The target is a lipid/polyisoprenoid-binding YceI-like domain-containing protein from Alphaproteobacteria.

Target sequence: MLTGRAFLASLCAVLLGAASPAGTTYAVDAAASSVSAKVPFLGFGSKTAGFPDLAGTIRLSPDDPRRIDLDVRLNARALTAPDNLTRERLRGEKFFWVEKYPTVRFKGRRMVLRDARSGTVEGTLTARGVSQPVTLQVAFDTPPGTVAPGQPLTLTGETRIDRRDFGMTAYSLIVGKTVTIRLKARLRPVA

Starting minibinder sequence: EEEEISEEEEEEFEDQADFVLEDFPGDREELAKILIKFYFVNGGKLSPQVKRLFKKILKRLSQ

The predicted pose of the binder on its target:
Amino acid sequence: MLTGRAFLASLCAVLLGAASPAGTTYAVDAAASSVSAKVPFLGFGSKTAGFPDLAGTIRLSPDDPRRIDLDVRLNARALTAPDNLTRERLRGEKFFWVEKYPTVRFKGRRMVLRDARSGTVEGTLTARGVSQPVTLQVAFDTPPGTVAPGQPLTLTGETRIDRRDFGMTAYSLIVGKTVTIRLKARLRPVA
Amino acid sequence: EEEEISEEEEEEFEDQADFVLEDFPGDREELAKILIKFYFVNGGKLSPQVKRLFKKILKRLSQ
């Protein structure tokens, strides 16, 4: 019987081995980190929003480098822009609608490295109450497999999305559809 | 022949024109030069809606 007690004991041993160590957990150092969203404006310019109020964690699994638990939250109410009028528009109903949707969140669950320090993270971006799958192109400043315990790490990431997929369809004649999102995350080990 | 547009569509054009003018609060002459250059370089490729918007903005800048 494949479902007997010996089977359960084998599963417990495998689970204990896979869970130990559970991985290194890092917290995002907001002061040394940045997130921006850039969109074409008038075909030969751009508008960039910044998100200085961010928080997040990432768990890296040395035993399984594909499995990660990246969770980044941005307080959209605190977004910045190059001028006050742009900031007010981005906060409004036609864009982030921060009074109704104050949080932008990315949850990354799978990382595939192409080399020692760069690859992709698959995950879900939630903005303006809409969730969409996204792929983040990522790079680490140091190969994550070689980082000494207790050492900080820097992750950079980039992705492109279509703002219309999040219900941001206004100003189609002057604001482009493709938003380039860039992340620089300074990661400090949780003690 | 100009296509008749609704009051709602005209308001959308006005709102987009306002956005451009408010977003470029500095040198109005510089904005006009940028828009005129863009219009001449791309005029044949621009949609009627974009042409209407640019004409509206340029008219406001000339006032």

All structures and outcomes here are computed predictions, and none has been checked by experiment.

The first step examines F13M/Q16R/F19L/E22I, and the result is a loss of predicted binding relative to the starting baseline. In the binder's first helix, Phe13, Gln16 and Phe19 together cover target Tyr171, Leu173 and Ile174, while Glu22 pairs with target Arg89. The swaps reshape that packing and remove the acid, but the variant has no reliable pose to show which matters.

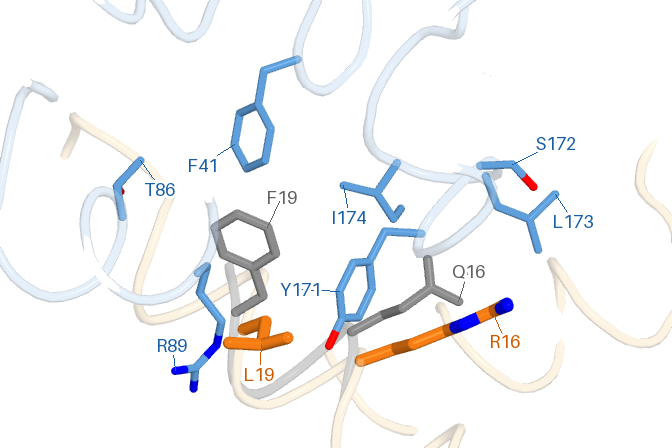
F19L and Q16R near target Phe41, Tyr171 and Leu173, with old side chains gray, new ones orange and target residues blue. Dashes in these pictures mark polar contacts in a single prediction; some don't hold up in repeat predictions, and the text doesn't count them.

On the next prediction, I34K would make binding stronger. Binder Lys34, in the second helix, rests against target Phe44 as isoleucine did, and binder Leu35 now joins it. Lysine's long carbon chain may suit the ring while leaving its charge in water. This variant becomes the baseline.

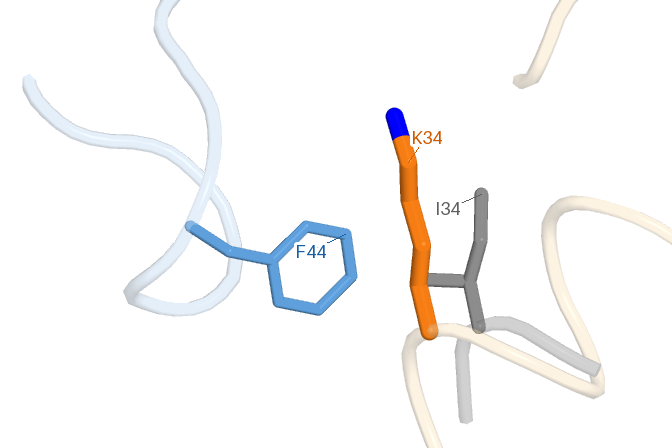
I34K beside target Phe44.

What K34Y/F54P does to predicted binding is weaken it sharply, so both swaps are dropped. In the baseline, binder Lys34 meets target Phe44, and binder Phe54 only grazes target Leu42. The variant cannot be placed with confidence. Proline may disrupt the third helix, though its effect cannot be separated from the tyrosine's.

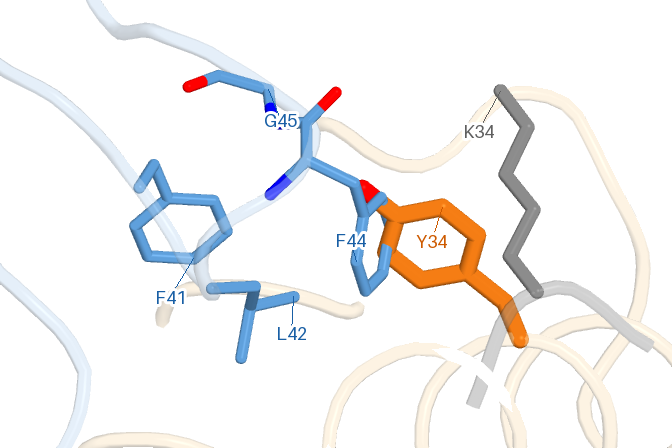
K34Y, overlaid on the earlier design's pose, near target Phe41, Leu42 and Phe44.

With Q16N applied, binding is predicted to be roughly maintained. The binder's shorter amide still meets target Tyr171 and Ile174, but gives up both its packing against Leu173 and its hydrogen bond to that residue's backbone. Binder Asp23 also shifts its salt bridge from target Lys47 to Arg89. The baseline keeps Gln16.

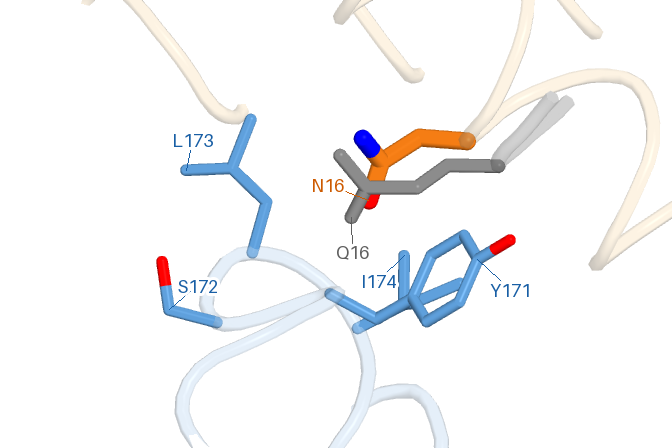
Q16N beside target Tyr171, Leu173 and Ile174.

The model says D15S/V20A/E22Y/K34E weakens the interface, and the baseline stands. Binder positions 15 and 22 both lose salt bridges to target Arg89, and the small Ala20 keeps target Leu42 but no longer reaches Ile174. Binder Glu34 still lies against target Phe44. Lost charge pairing and thinner hydrophobic cover could both contribute.

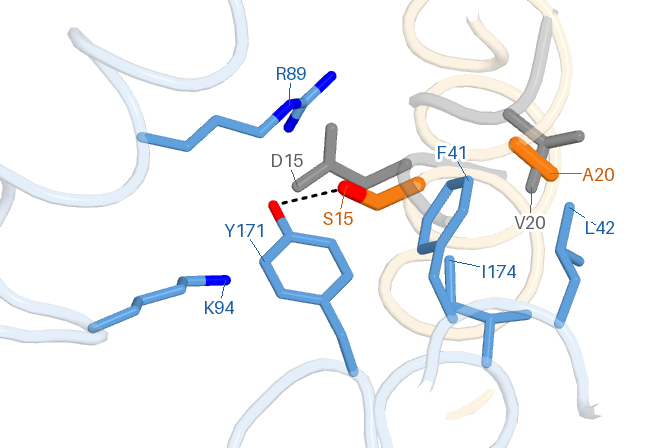
V20A and D15S with target Leu42, Arg89, Tyr171 and Ile174.

Under F19Q/L31Y/F38V/Q49I, predicted affinity goes down steeply, and the set is discarded. In the baseline, binder Phe19 sits among target Phe41, Arg89, Tyr171 and Ile174, binder Phe38 covers target Gly43 and Phe44, and binder Gln49 meets target Leu173. Binder Leu31 is peripheral. A polar glutamine may fit poorly in the largely hydrophobic site at 19, but no dependable pose emerges to support this.

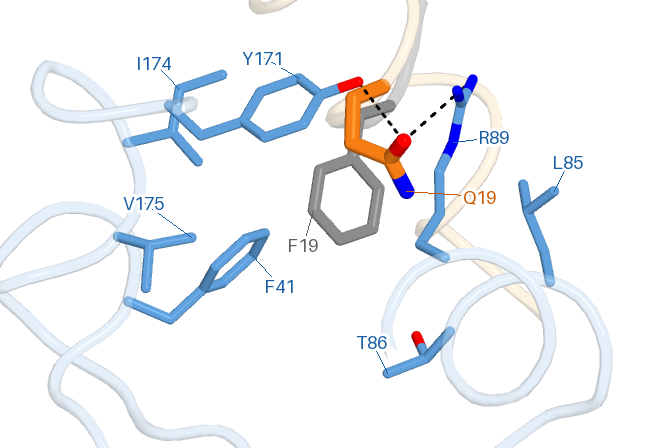
F19Q among target Phe41, Arg89, Tyr171 and Ile174.

Binding is next examined for D15E/F19L/K34I/L46M, and the predicted result is a loss, leaving the baseline unchanged. Binder Glu15 pairs with target Lys94 instead of Arg89, and Leu19 falls short of target Phe41. Binder Ile34 and Leu35 both lose steady contact with target Phe44, while position 46 has none before or after. Undoing the earlier lysine swap plausibly accounts for part of the loss.

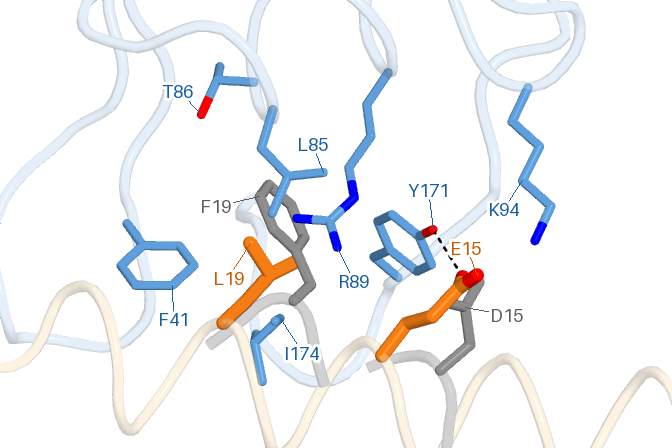
F19L and D15E near target Phe41, Arg89, Lys94 and Tyr171.

On this prediction, D15V/D23Y would make binding weaker, so it is not kept. Binder Asp15 pairs with target Arg89 in the baseline, and Asp23 pairs with target Lys47 and hydrogen-bonds to Thr86. Neither replacement can form a salt bridge, and tyrosine adds bulk, but the pose is too uncertain to establish a cause.

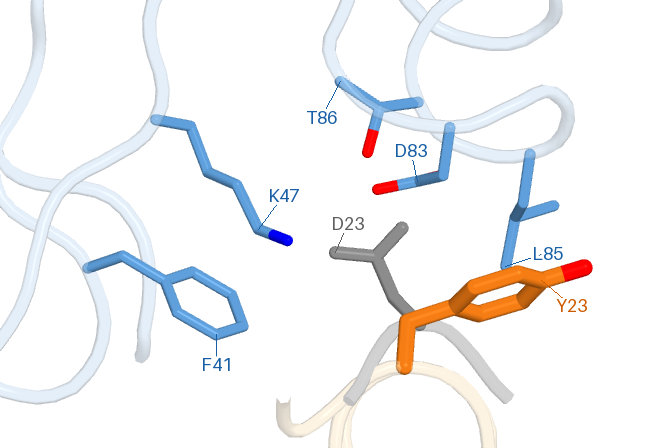
D23Y near target Lys47, Asp83, Leu85 and Thr86.

What F13I/F38H does to modelled binding is strengthen it, and both swaps enter the baseline. Binder His38 covers target Gly43 and Phe44 as phenylalanine did, while Ile13 only brushes target Leu173. Binder Gln16 gains a hydrogen bond to the backbone of target Ile174, but binder Asp15 loses its polar links to target Arg89 and Tyr171. These mixed changes do not clearly explain the gain.

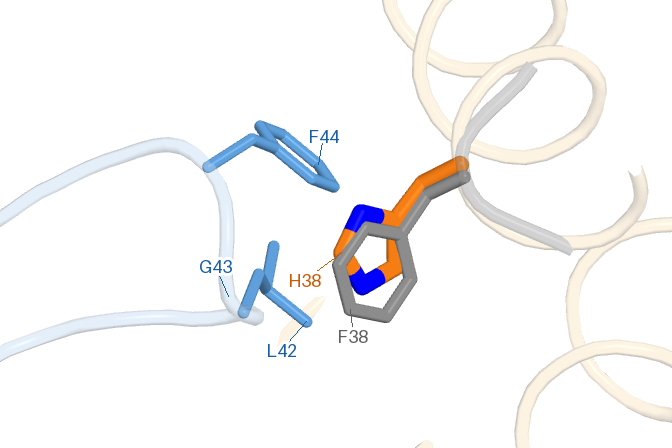
F38H beside target Leu42, Gly43 and Phe44.

With D15E/D23L applied, binding is predicted to be enhanced. Binder Asp23, despite its polar partners, sat near the like charge of target Asp83; Leu23 instead nestles against target Phe41 and Leu85. The binder's longer Glu15 forms a salt bridge with target Lys94 and a hydrogen bond with Tyr171, although binder Glu22 lets go of target Arg89. Trading repulsion for hydrophobic packing probably helps, as may the added reach. Both swaps carry forward.

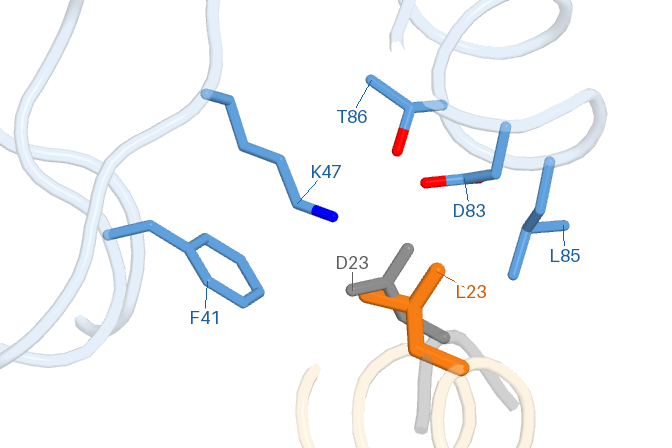
D23L among target Phe41, Lys47, Asp83 and Leu85.

Under E12D/Q16N/F19L/L53V, computed affinity goes up, giving a new baseline. Binder Asn16 this time keeps hydrogen bonds to the backbone of target Leu173 and Ile174. Binder Leu19 covers less than phenylalanine but retains target Arg89, Tyr171 and Ile174. Binder Val53 still contacts target Leu173, which binder Asp12 skims.

Nearby, binder Glu22 regains target Arg89, and binder Leu23 adds packing against that arginine and a backbone hydrogen bond to target Lys47. The smaller side chains may let the helix settle differently. Since Q16N alone was neutral and F19L appeared in losing sets, their value may depend on their neighbours.

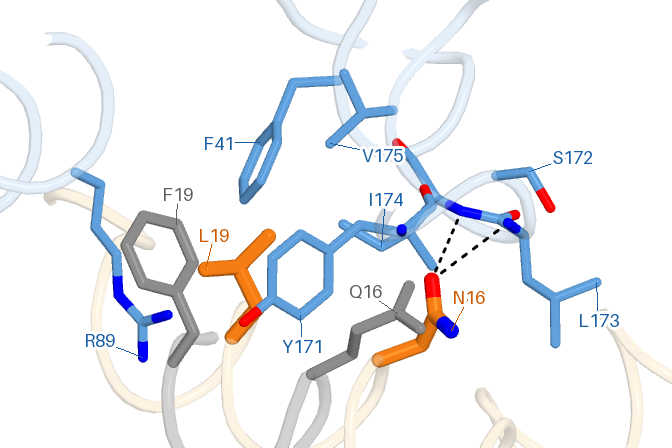
F19L and Q16N with target Arg89, Tyr171, Leu173 and Ile174.

For L19Q/L23V/V50A/V53A, the predicted result is a large loss of binding, and the baseline stays. The swaps make binder position 19 polar, shorten the side chain facing target Phe41 and Leu85, and trim both third-helix valines that touch target Leu173. No trustworthy pose remains, plausibly because so much hydrophobic surface goes at once.

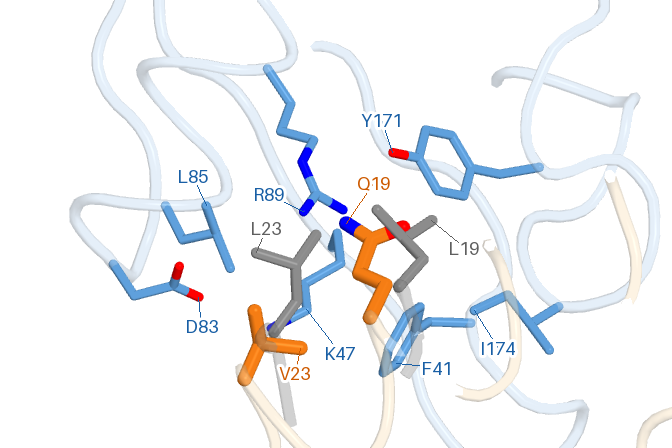
L23V and L19Q near target Phe41, Leu85, Arg89 and Tyr171.

On this prediction, N16V/L19P/F24Y/K34M would make binding much weaker, and none of it is kept. Valine lacks the amide with which binder Asn16 can bond to the target backbone, and proline at 19 probably distorts the first helix. The other swaps alter binder contacts with target Leu42 and Phe44. With the variant's placement unresolved, these remain only possible causes.

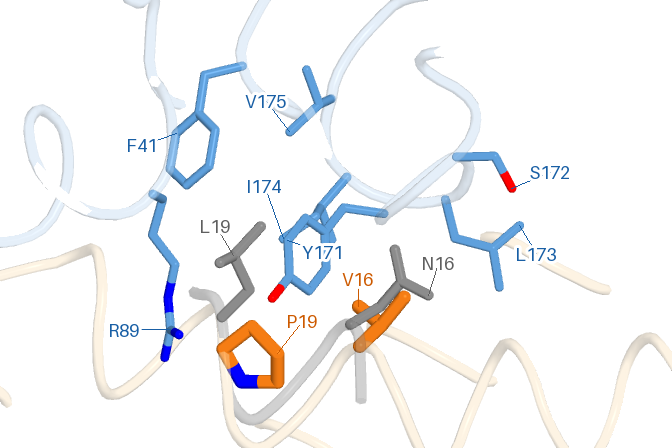
N16V and L19P near target Tyr171, Leu173 and Ile174.

What L19V/K34L does to expected binding is weaken it, so the baseline holds. Binder Val19 keeps target Tyr171 but loses Arg89 and Ile174, suggesting that valine is too short here. Binder Leu34 still meets target Phe44, yet binder Leu35 slips off that ring, so either swap could contribute.

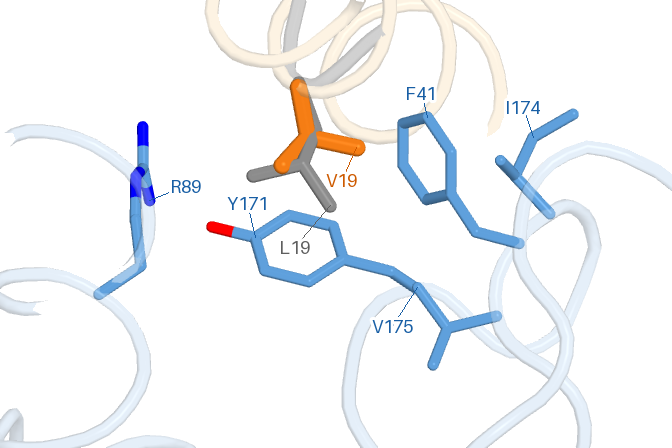
L19V beside target Arg89, Tyr171 and Ile174.

With E22K/L23M/P25R/K34L applied, predicted binding is greatly reduced, and the set is dropped. Binder Lys22 puts a positive charge beside target Arg89, where there was a salt bridge, and binder Met23 loses target Phe41 and Leu85. Arg25 in the binder's loop makes only glancing contacts, and Leu34 stays on target Phe44. Charge reversal and lost packing are the likeliest causes.

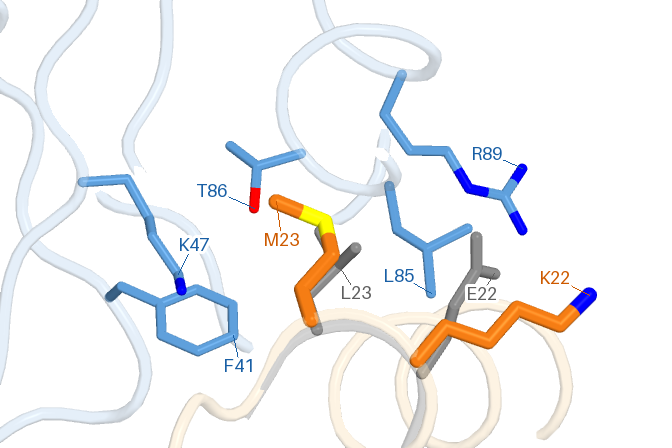
L23M and E22K near target Phe41, Lys47, Leu85 and Arg89.

The model says E10M/D12E leaves the interface about as strong as before. Binder position 10 has no lasting target contact with either residue. Binder Glu12 gains a hydrogen bond to target Ser172 and packs against Leu173, but these additions bring no clear benefit, and the baseline is retained.

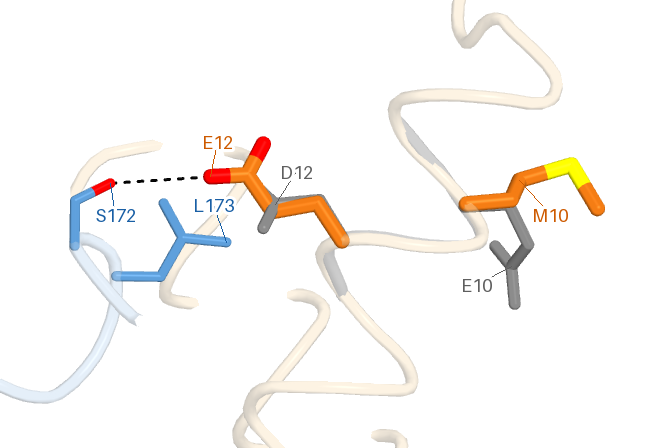
D12E and E10M with target Ser172 and Leu173.

Under I13F/N16Y, predicted affinity goes down sharply, and neither swap is kept. Binder Tyr16 still lies against target Tyr171, Leu173 and Ile174, but bonds to the backbone of Ser172 instead of Leu173 and Ile174. Binder Phe24 also loses target Leu42. Firmer contacts from binder Phe13 to target Leu173, and from binder Glu15 to target Lys94 and Tyr171, do not compensate. The bulky ring may shift the fit, though the contacts hardly explain so large a loss.

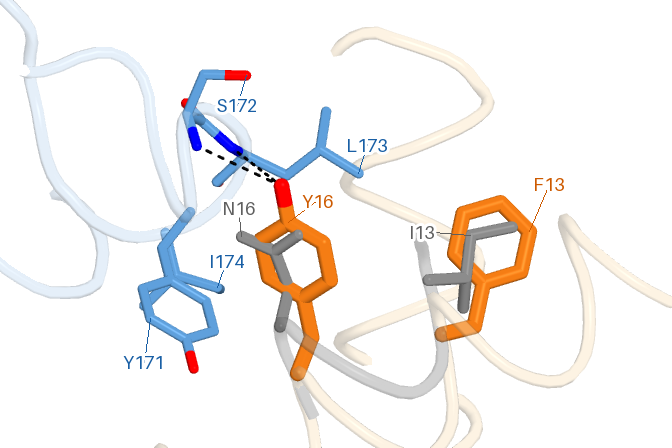
N16Y and I13F beside target Tyr171, Ser172, Leu173 and Ile174.

The best design carries E12D/I13 in place of the starting Glu12 and Phe13, along with D15E/Q16N/F19L/D23L/I34K/F38H/L53V. It is predicted to bind far better than the start, with a confidently modelled interface.

Final sequence: EEEEISEEEEEDIEENADLVLELFPGDREELAKKLIKHYFVNGGKLSPQVKRVFKKILKRLSQ

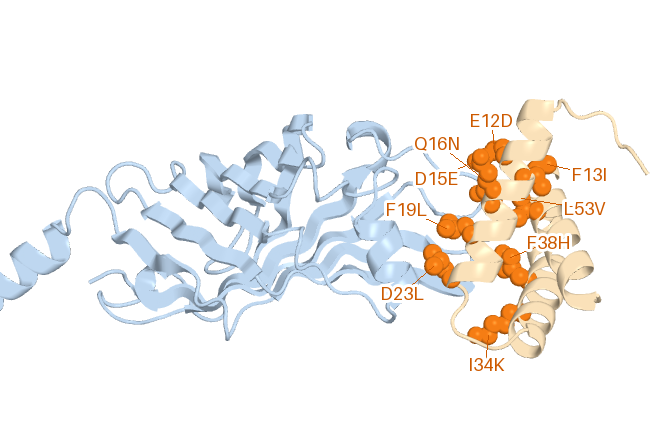
The whole final complex, with the target pale blue, the binder pale orange and side chains that differ from the start as orange spheres.

The predictions favor a binder whose first helix combines hydrophobic packing with a few well-placed polar groups. Position 16 suits an amide that can reach the backbone of target Leu173 and Ile174. Position 19 suits leucine or phenylalanine against target Arg89, Tyr171 and Ile174, with binder Val20 covering target Leu42 and Ile174. An acid at 22 complements target Arg89, and leucine at 23 fits target Phe41 and Leu85 without bringing a negative charge near Asp83.

Around that helix, the favored arrangement has binder Lys34, Leu35 and His38 against target Phe44, binder Phe24 and Phe54 against target Leu42, and binder Gln49, Val50 and Val53 against target Leu173. Only the lysine's benefit is isolated by a single swap; the other preferences are inferred from combined swaps and contacts. On that evidence, the predictions disfavor proline within the binder's helices, a positive charge at 22, a bulky ring at 16, a polar or short side chain at 19, and trimming several hydrophobic contacts together.